# Side-chain requirements of a nanobody against a Bacillaceae helix-turn-helix regulator

The surface covered by the nanobody is formed by two helical stretches and their adjoining loops in a helix-turn-helix transcriptional regulator from Bacillaceae. It combines leucine side chains, charged residues and exposed backbone. All structures and outcomes described here are computed predictions, unsupported by any measurement of affinity.

Target sequence: MEIKKKLSEWKKGNPIKKFRKDKGLSQPDVASLLGVSTYTVQRWEDGSVNPSGDNGNKLNELIVGFDDEWKDWKKKRPTV

Starting nanobody: QVQLVESGGGLVQAGDSLRLSCAASGLTGPIFSAGWFRQAPGREREFVASIQSDGVTQYGTDSVKGRFAISRDNAKNTMYLQMNSLKPEDTAVYYCAALIRSSGGRLPLYWGQGTQVTVSS

Co-folded model of the target and the binder:
Amino acid sequence: MEIKKKLSEWKKGNPIKKFRKDKGLSQPDVASLLGVSTYTVQRWEDGSVNPSGDNGNKLNELIVGFDDEWKDWKKKRPTV
Amino acid sequence: QVQLVESGGGLVQAGDSLRLSCAASGLTGPIFSAGWFRQAPGREREFVASIQSDGVTQYGTDSVKGRFAISRDNAKNTMYLQMNSLKPEDTAVYYCAALIRSSGGRLPLYWGQGTQVTVSS
């Protein structure tokens, strides 16, 4: 119970989620513009997959300060 | 300044075709990806179709895929959405959007103003 609540609050701070909400974009919208699946965007937002390679570069080009924000966000992940 | 301008919307009857255009001007670099989105009153905006710089296309739903076709004319910096066999359910404001490279190594998102498509039964 407590860890699930902490993870839920942590996910609200996800840099991709914050960006798309600010721009009024859904997960499928971001996926279509980046040429990835909606499943991939979902995995980025729940923290189970890190953006890497070309996708990481595109996100850093799309979102000001993305690389630093992602690193900071990942460091704050609640642990069991 | 980068601008996207939609045209080609209007009032048509079910079964008709329309071709939407999205002309890009003031480009700071190549178009990485471009696409069409639509929003009907009281509904969330939804993805319709996209085209990447390498020509790869995606479509939002199976019903759109069989009836709509996205294309681009690189010489004119214009993207098109051919809409065939239109249904009343296709009534919406259609927006074009594009990720366009800028000089600072950025890939900003731009939106057009939208064009109304109304399909009467």

Residues are numbered sequentially along each chain, without an antibody numbering scheme. In the starting model, the binder's framework residues Phe37, Phe47 and Trp111 lay against the target's Asp29 and Leu33, Ser32, and Leu25, respectively. Framework Arg45 formed a salt bridge with target Asp29 and a hydrogen bond to the backbone of Gly24. The CDR loops supplied the remaining contacts. Every change was made in the binder, and each mutant was compared with the reference, the best design up to that point.

## 1. Leu99→Pro

Leu99, in CDR3, packed against the target's Leu33. With proline in its place, the mutant was far inferior by the score. No reliable binding pose emerged. Proline shortens the hydrophobic side chain and removes a backbone NH, so both packing and loop shape may have suffered.

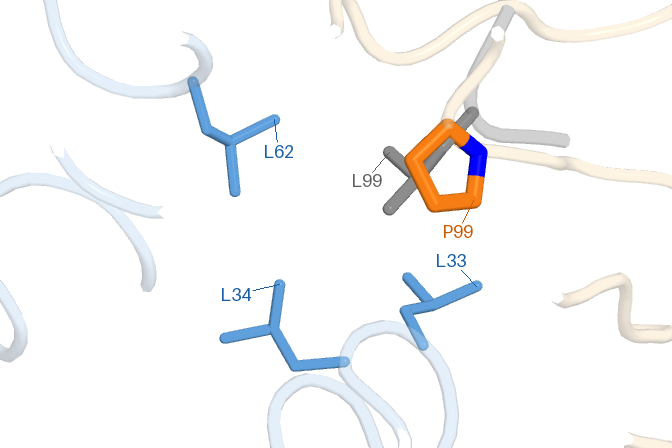
Leu99→Pro is shown near target Leu33, Leu34 and Leu62, with the old side chain in gray, the new one in orange and target residues in blue. Throughout, dashed lines are the polar contacts of just the one model drawn; the text follows the consensus of the predictions, so the two can differ.

## 2. Arg101→Tyr

This change replaced a CDR3 arginine that formed a salt bridge with target Glu61. The score left mutant and reference about level, and arginine was retained. Tyrosine only grazed Glu61. Binder Phe32 gained contact with target Leu34, while binder Arg106 lost its hydrogen bond to the Glu61 backbone and its packing on Val64. The salt bridge thus appeared dispensable, although the new packing may have offset the losses.

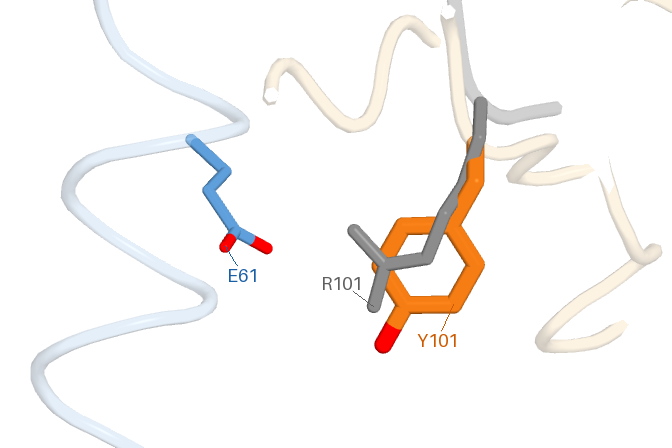
Arg101→Tyr is shown beside target Glu61.

## 3. Arg106→His

Arg106, also in CDR3, hydrogen-bonded to the backbone of target Asn60 and Glu61 and packed on Glu61 and Val64. Histidine proved inferior by the score, and its complex could not be modelled with confidence. These target residues lie around the end of a helix, where free carbonyls suit a long, positively charged donor. Histidine, shorter and mostly neutral, probably served them poorly.

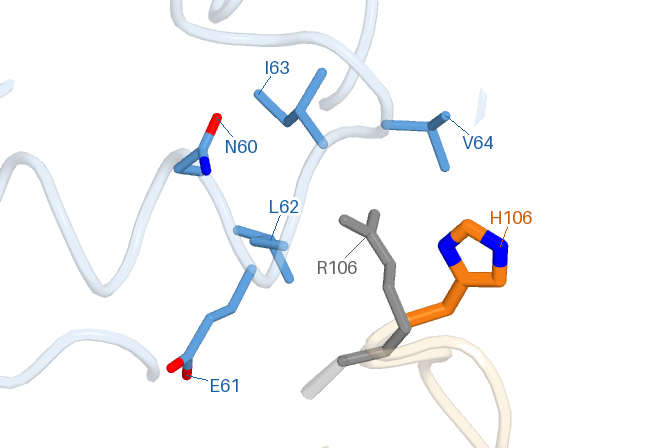
Arg106→His is shown with target residues Asn60 to Val64.

## 4. Ser33→Leu

The binder's Ser33, in CDR1, made a hydrogen bond to the backbone of the target's Leu33. By the score, the leucine mutant was inferior to the reference. Its placement was uncertain, but a bulky side chain without a hydroxyl would plausibly crowd a site so close to the target's main chain.

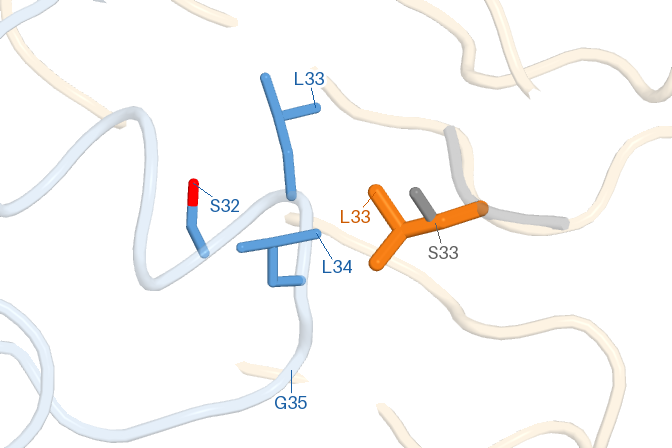
Ser33→Leu, overlaid on the reference pose, is shown with target Ser32, Leu33, Leu34 and Gly35.

## 5. Arg106→Phe

Phenylalanine replaced the arginine that bonded to the target backbone at Asn60 and Glu61 and lay against Val64. The result was inferior by the score, with no dependable pose. An aromatic ring might pack on valine, but it offers carbonyl groups no conventional hydrogen bond.

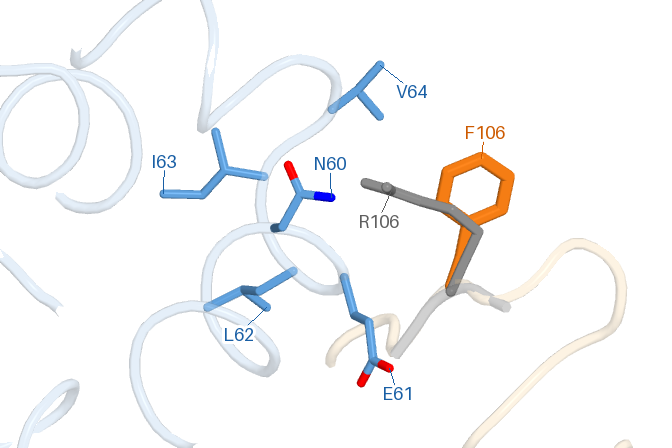
Arg106→Phe is shown against the target segment from Asn60 to Val64.

## 6. Gln52→Arg

In CDR2, Gln52 hydrogen-bonded to the backbone of target Ser32. The score rated the arginine mutant inferior. The prediction did not settle on a binding mode. Since arginine can also donate hydrogen bonds, its greater size or positive charge was the likelier difficulty beside this uncharged stretch of the target.

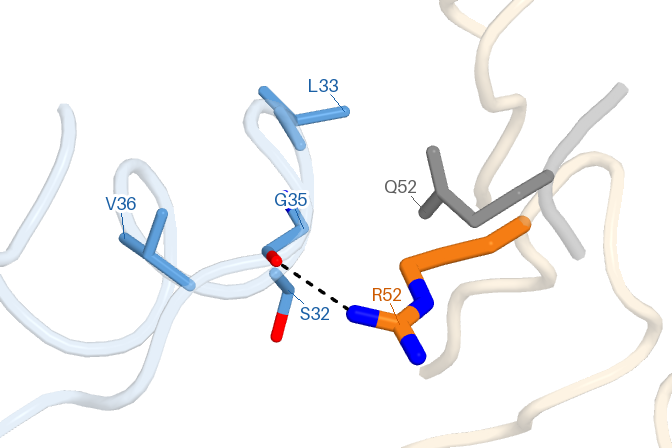
Gln52→Arg is shown near target Ser32, Leu33, Gly35 and Val36.

## 7. Arg106→Asn

Here an amide took the place of the guanidinium group that engaged the backbone of target Asn60 and Glu61. This mutant was inferior by the score and could not be docked convincingly. Asparagine is a hydrogen-bond donor, which suggested that polarity was insufficient without arginine's reach or charge.

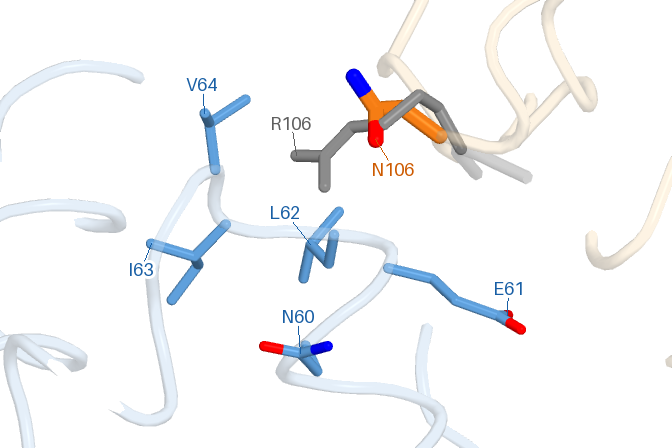
Arg106→Asn is shown alongside target Asn60, Glu61 and Val64.

## 8. Arg106→Ile

Besides its hydrogen bonds, Arg106 packed against target Glu61 and Val64. Exchanging it for isoleucine gave an inferior design by the score. No trustworthy pose was obtained. A short, branched hydrocarbon could imitate part of the arginine stem, but presumably left the target backbone without a partner.

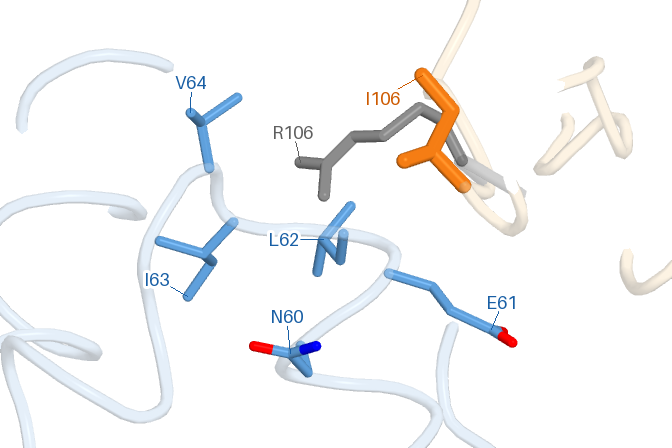
Arg106→Ile, laid onto the reference pose, is shown with target residues Asn60 to Val64.

## 9. Leu109→Tyr

Leu109 of CDR3 rested on the target's Leu25 and Leu33. By the score, tyrosine was markedly inferior. The model gave no credible arrangement of the two chains. A patch formed by two leucines probably accommodated an aliphatic side chain more easily than a long, rigid ring with a polar tip.

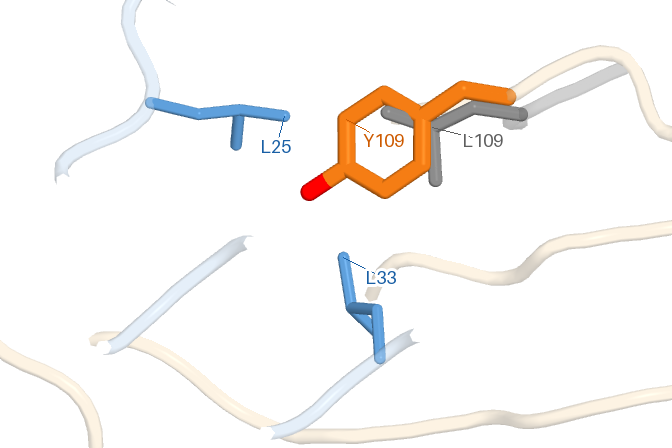
Leu109→Tyr is shown next to target Leu25 and Leu33.

## 10. Ser33→Asp

Aspartate was introduced where the binder's serine hydrogen-bonded to the backbone of target Leu33. The mutant was inferior by a wide margin in the score, and its pose was unresolved. A carboxylate cannot normally donate a hydrogen bond to a carbonyl and is costly to bury. Together with the leucine result, this pointed to a need for a small, neutral donor.

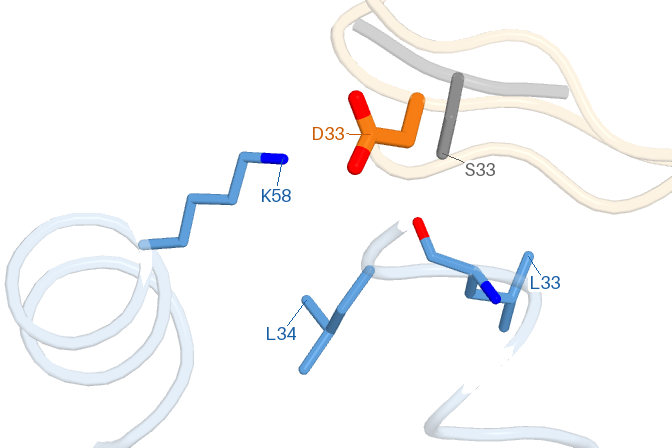
Ser33→Asp is shown with target Leu33, Leu34 and Lys58.

## 11. Leu107→Ile

Leu107, in CDR3, packed on target Glu61 and shared a backbone-to-backbone hydrogen bond with it. Its isomer was inferior by the score. The predicted complex was too uncertain to read contacts from. As size and hydrophobicity were conserved, shape was the likely cause: branching nearer the main chain may have disturbed the packing or the backbone bond.

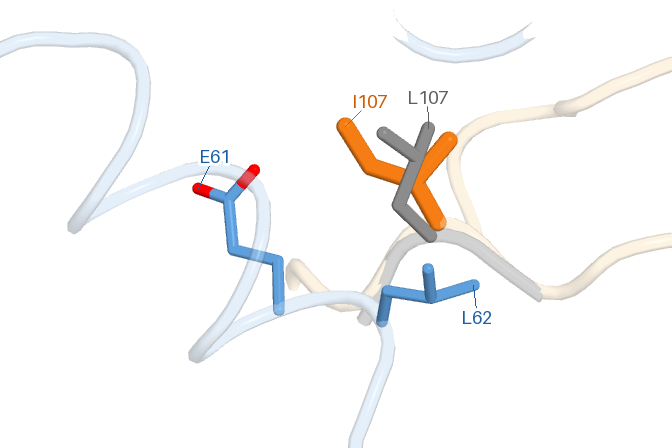
Leu107→Ile, superposed on the reference pose, is shown with target Glu61 and Leu62.

## 12. Arg106→Ser

Serine replaced the long side chain that spanned target Asn60, Glu61 and Val64. The score placed this mutant as inferior, and no firm pose was found. Aromatic, aliphatic and small polar residues had now all fallen short here, consistent with a need for length, charge and hydrogen-bond donors together.

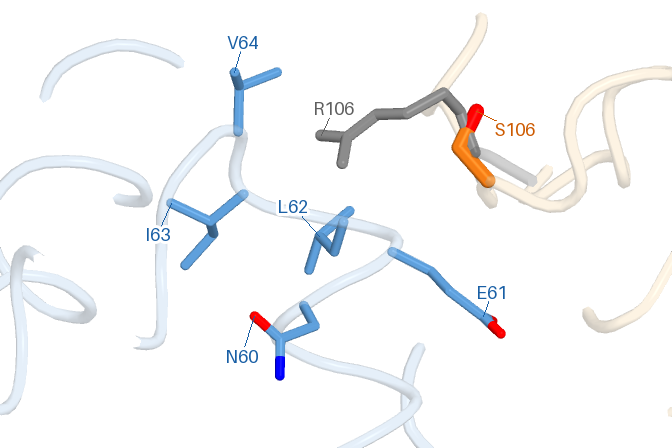
Arg106→Ser is shown facing target residues Asn60 to Val64.

## 13. Leu99→Asn

This change put a polar residue of similar size where leucine touched target Leu33. It was greatly inferior by the score and yielded no well-defined complex. Because asparagine keeps the backbone NH that proline lacks, lost hydrophobic packing was the simplest explanation for both results.

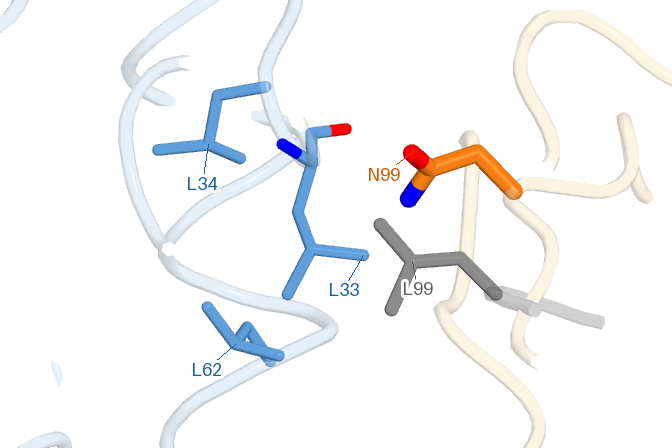
Leu99→Asn is shown near target Leu33, Leu34 and Leu62.

## 14. Pro108→Leu

Pro108 lay in CDR3 between Leu107 and Leu109 and had no persistent contact with the target. The leucine mutant was far superior by the score and became the reference. Leu108 made no lasting target contact either, but binder Leu107 gained packing on target Leu62, while binder Leu109 lost it on target Leu33. These shifts alone hardly explained so large a gain. Removing proline's backbone constraint may have let the loop seat itself better.

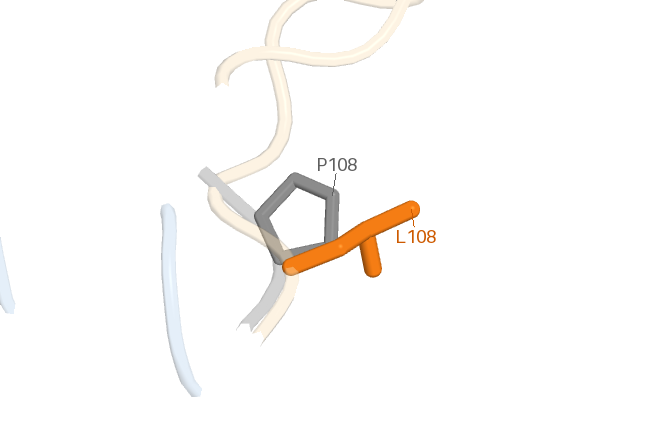
Pro108→Leu is shown with no target residue near enough to be drawn.

## 15. Gln52→Met

In the reference, now carrying Leu108, Gln52 hydrogen-bonded to the backbone of target Ser32 and packed on Gly35. Methionine was superior by the score and was carried forward. It gave up the hydrogen bond and packed on target Leu34 and Gly35. A flexible, nonpolar side chain apparently suited this shallow surface better than glutamine or the larger, charged arginine.

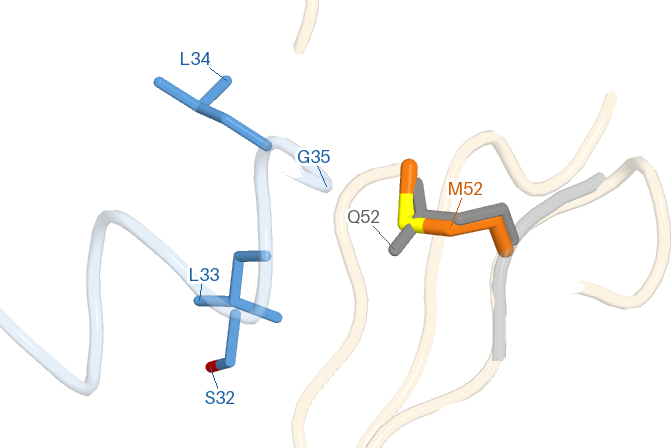
Gln52→Met is shown with target Ser32, Leu33, Leu34 and Gly35.

## 16. Phe32→Glu

In the reference bearing Leu108 and Met52, Phe32 of CDR1 packed on target Leu34 and Lys58. Glutamate was inferior by the score and was not kept. It formed a salt bridge with Lys58 but no longer touched Leu34, while binder Met52 and Leu107 gained contact with target Leu33 and Lys58, respectively. The ion pair probably failed to repay the loss of an aromatic ring covering leucine and the lysine's hydrocarbon stem.

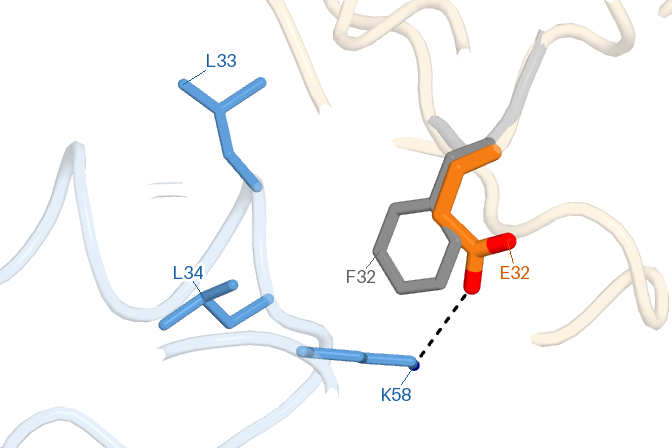
Phe32→Glu is shown beside target Leu33, Leu34 and Lys58.

## 17. Leu107→Phe

In the same reference, Leu107 packed on target Glu61 and Leu62 and retained its backbone bond to Glu61. The score found phenylalanine substantially inferior. The ring preserved these contacts and added one with target Lys58, but binder Arg106 lost its hydrogen bond to the Glu61 backbone. The extra bulk may have displaced this neighbour. As with isoleucine, exact shape seemed to matter more than hydrophobicity alone.

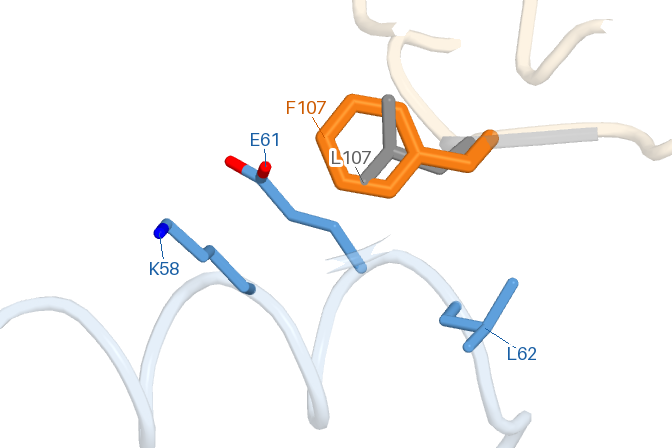
Leu107→Phe is shown with target Lys58, Glu61 and Leu62.

## Final design and the preferences of the target

The best design was Pro108→Leu/Gln52→Met. It was far superior to the starting nanobody by the score, and its interface was predicted with confidence.

Final nanobody: QVQLVESGGGLVQAGDSLRLSCAASGLTGPIFSAGWFRQAPGREREFVASIMSDGVTQYGTDSVKGRFAISRDNAKNTMYLQMNSLKPEDTAVYYCAALIRSSGGRLLLYWGQGTQVTVSS

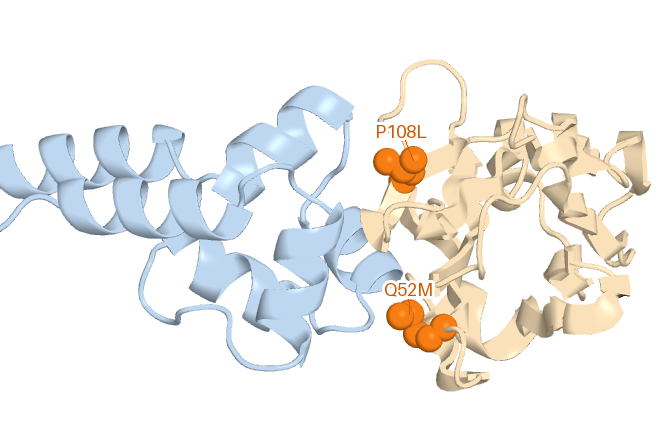
The whole final complex is shown with the target in pale blue, the binder in pale orange and the side chains of Pro108→Leu/Gln52→Met as orange spheres.

The predictions favored closely fitted nonpolar side chains over the target's leucines. In the final model, binder Leu99 covered target Leu33 and Leu62, Leu107 lay on Glu61 and Leu62, and Leu109 met Leu25. Binder Phe32 and Met52 shared target Leu34. Leucine was also preferred to proline at binder position 108, probably through loop shape.

The favored polar residues addressed the target's backbone: a small serine at binder position 33 for target Leu33, and arginine at 106, which finally bonded to Glu61 and Leu62. The salt bridge from binder Arg101 appeared less important. Binder Phe37, Arg45, Phe47, Ser50 and Trp111 also contributed contacts but were never varied.

The predictions argued against proline or asparagine at binder position 99, aromatic rings at 107 and 109, isoleucine at 107, bulk or negative charge at 33, and shorter, uncharged residues at 106. They also disfavored charged replacements at 32 and 52, where nonpolar packing served this surface better.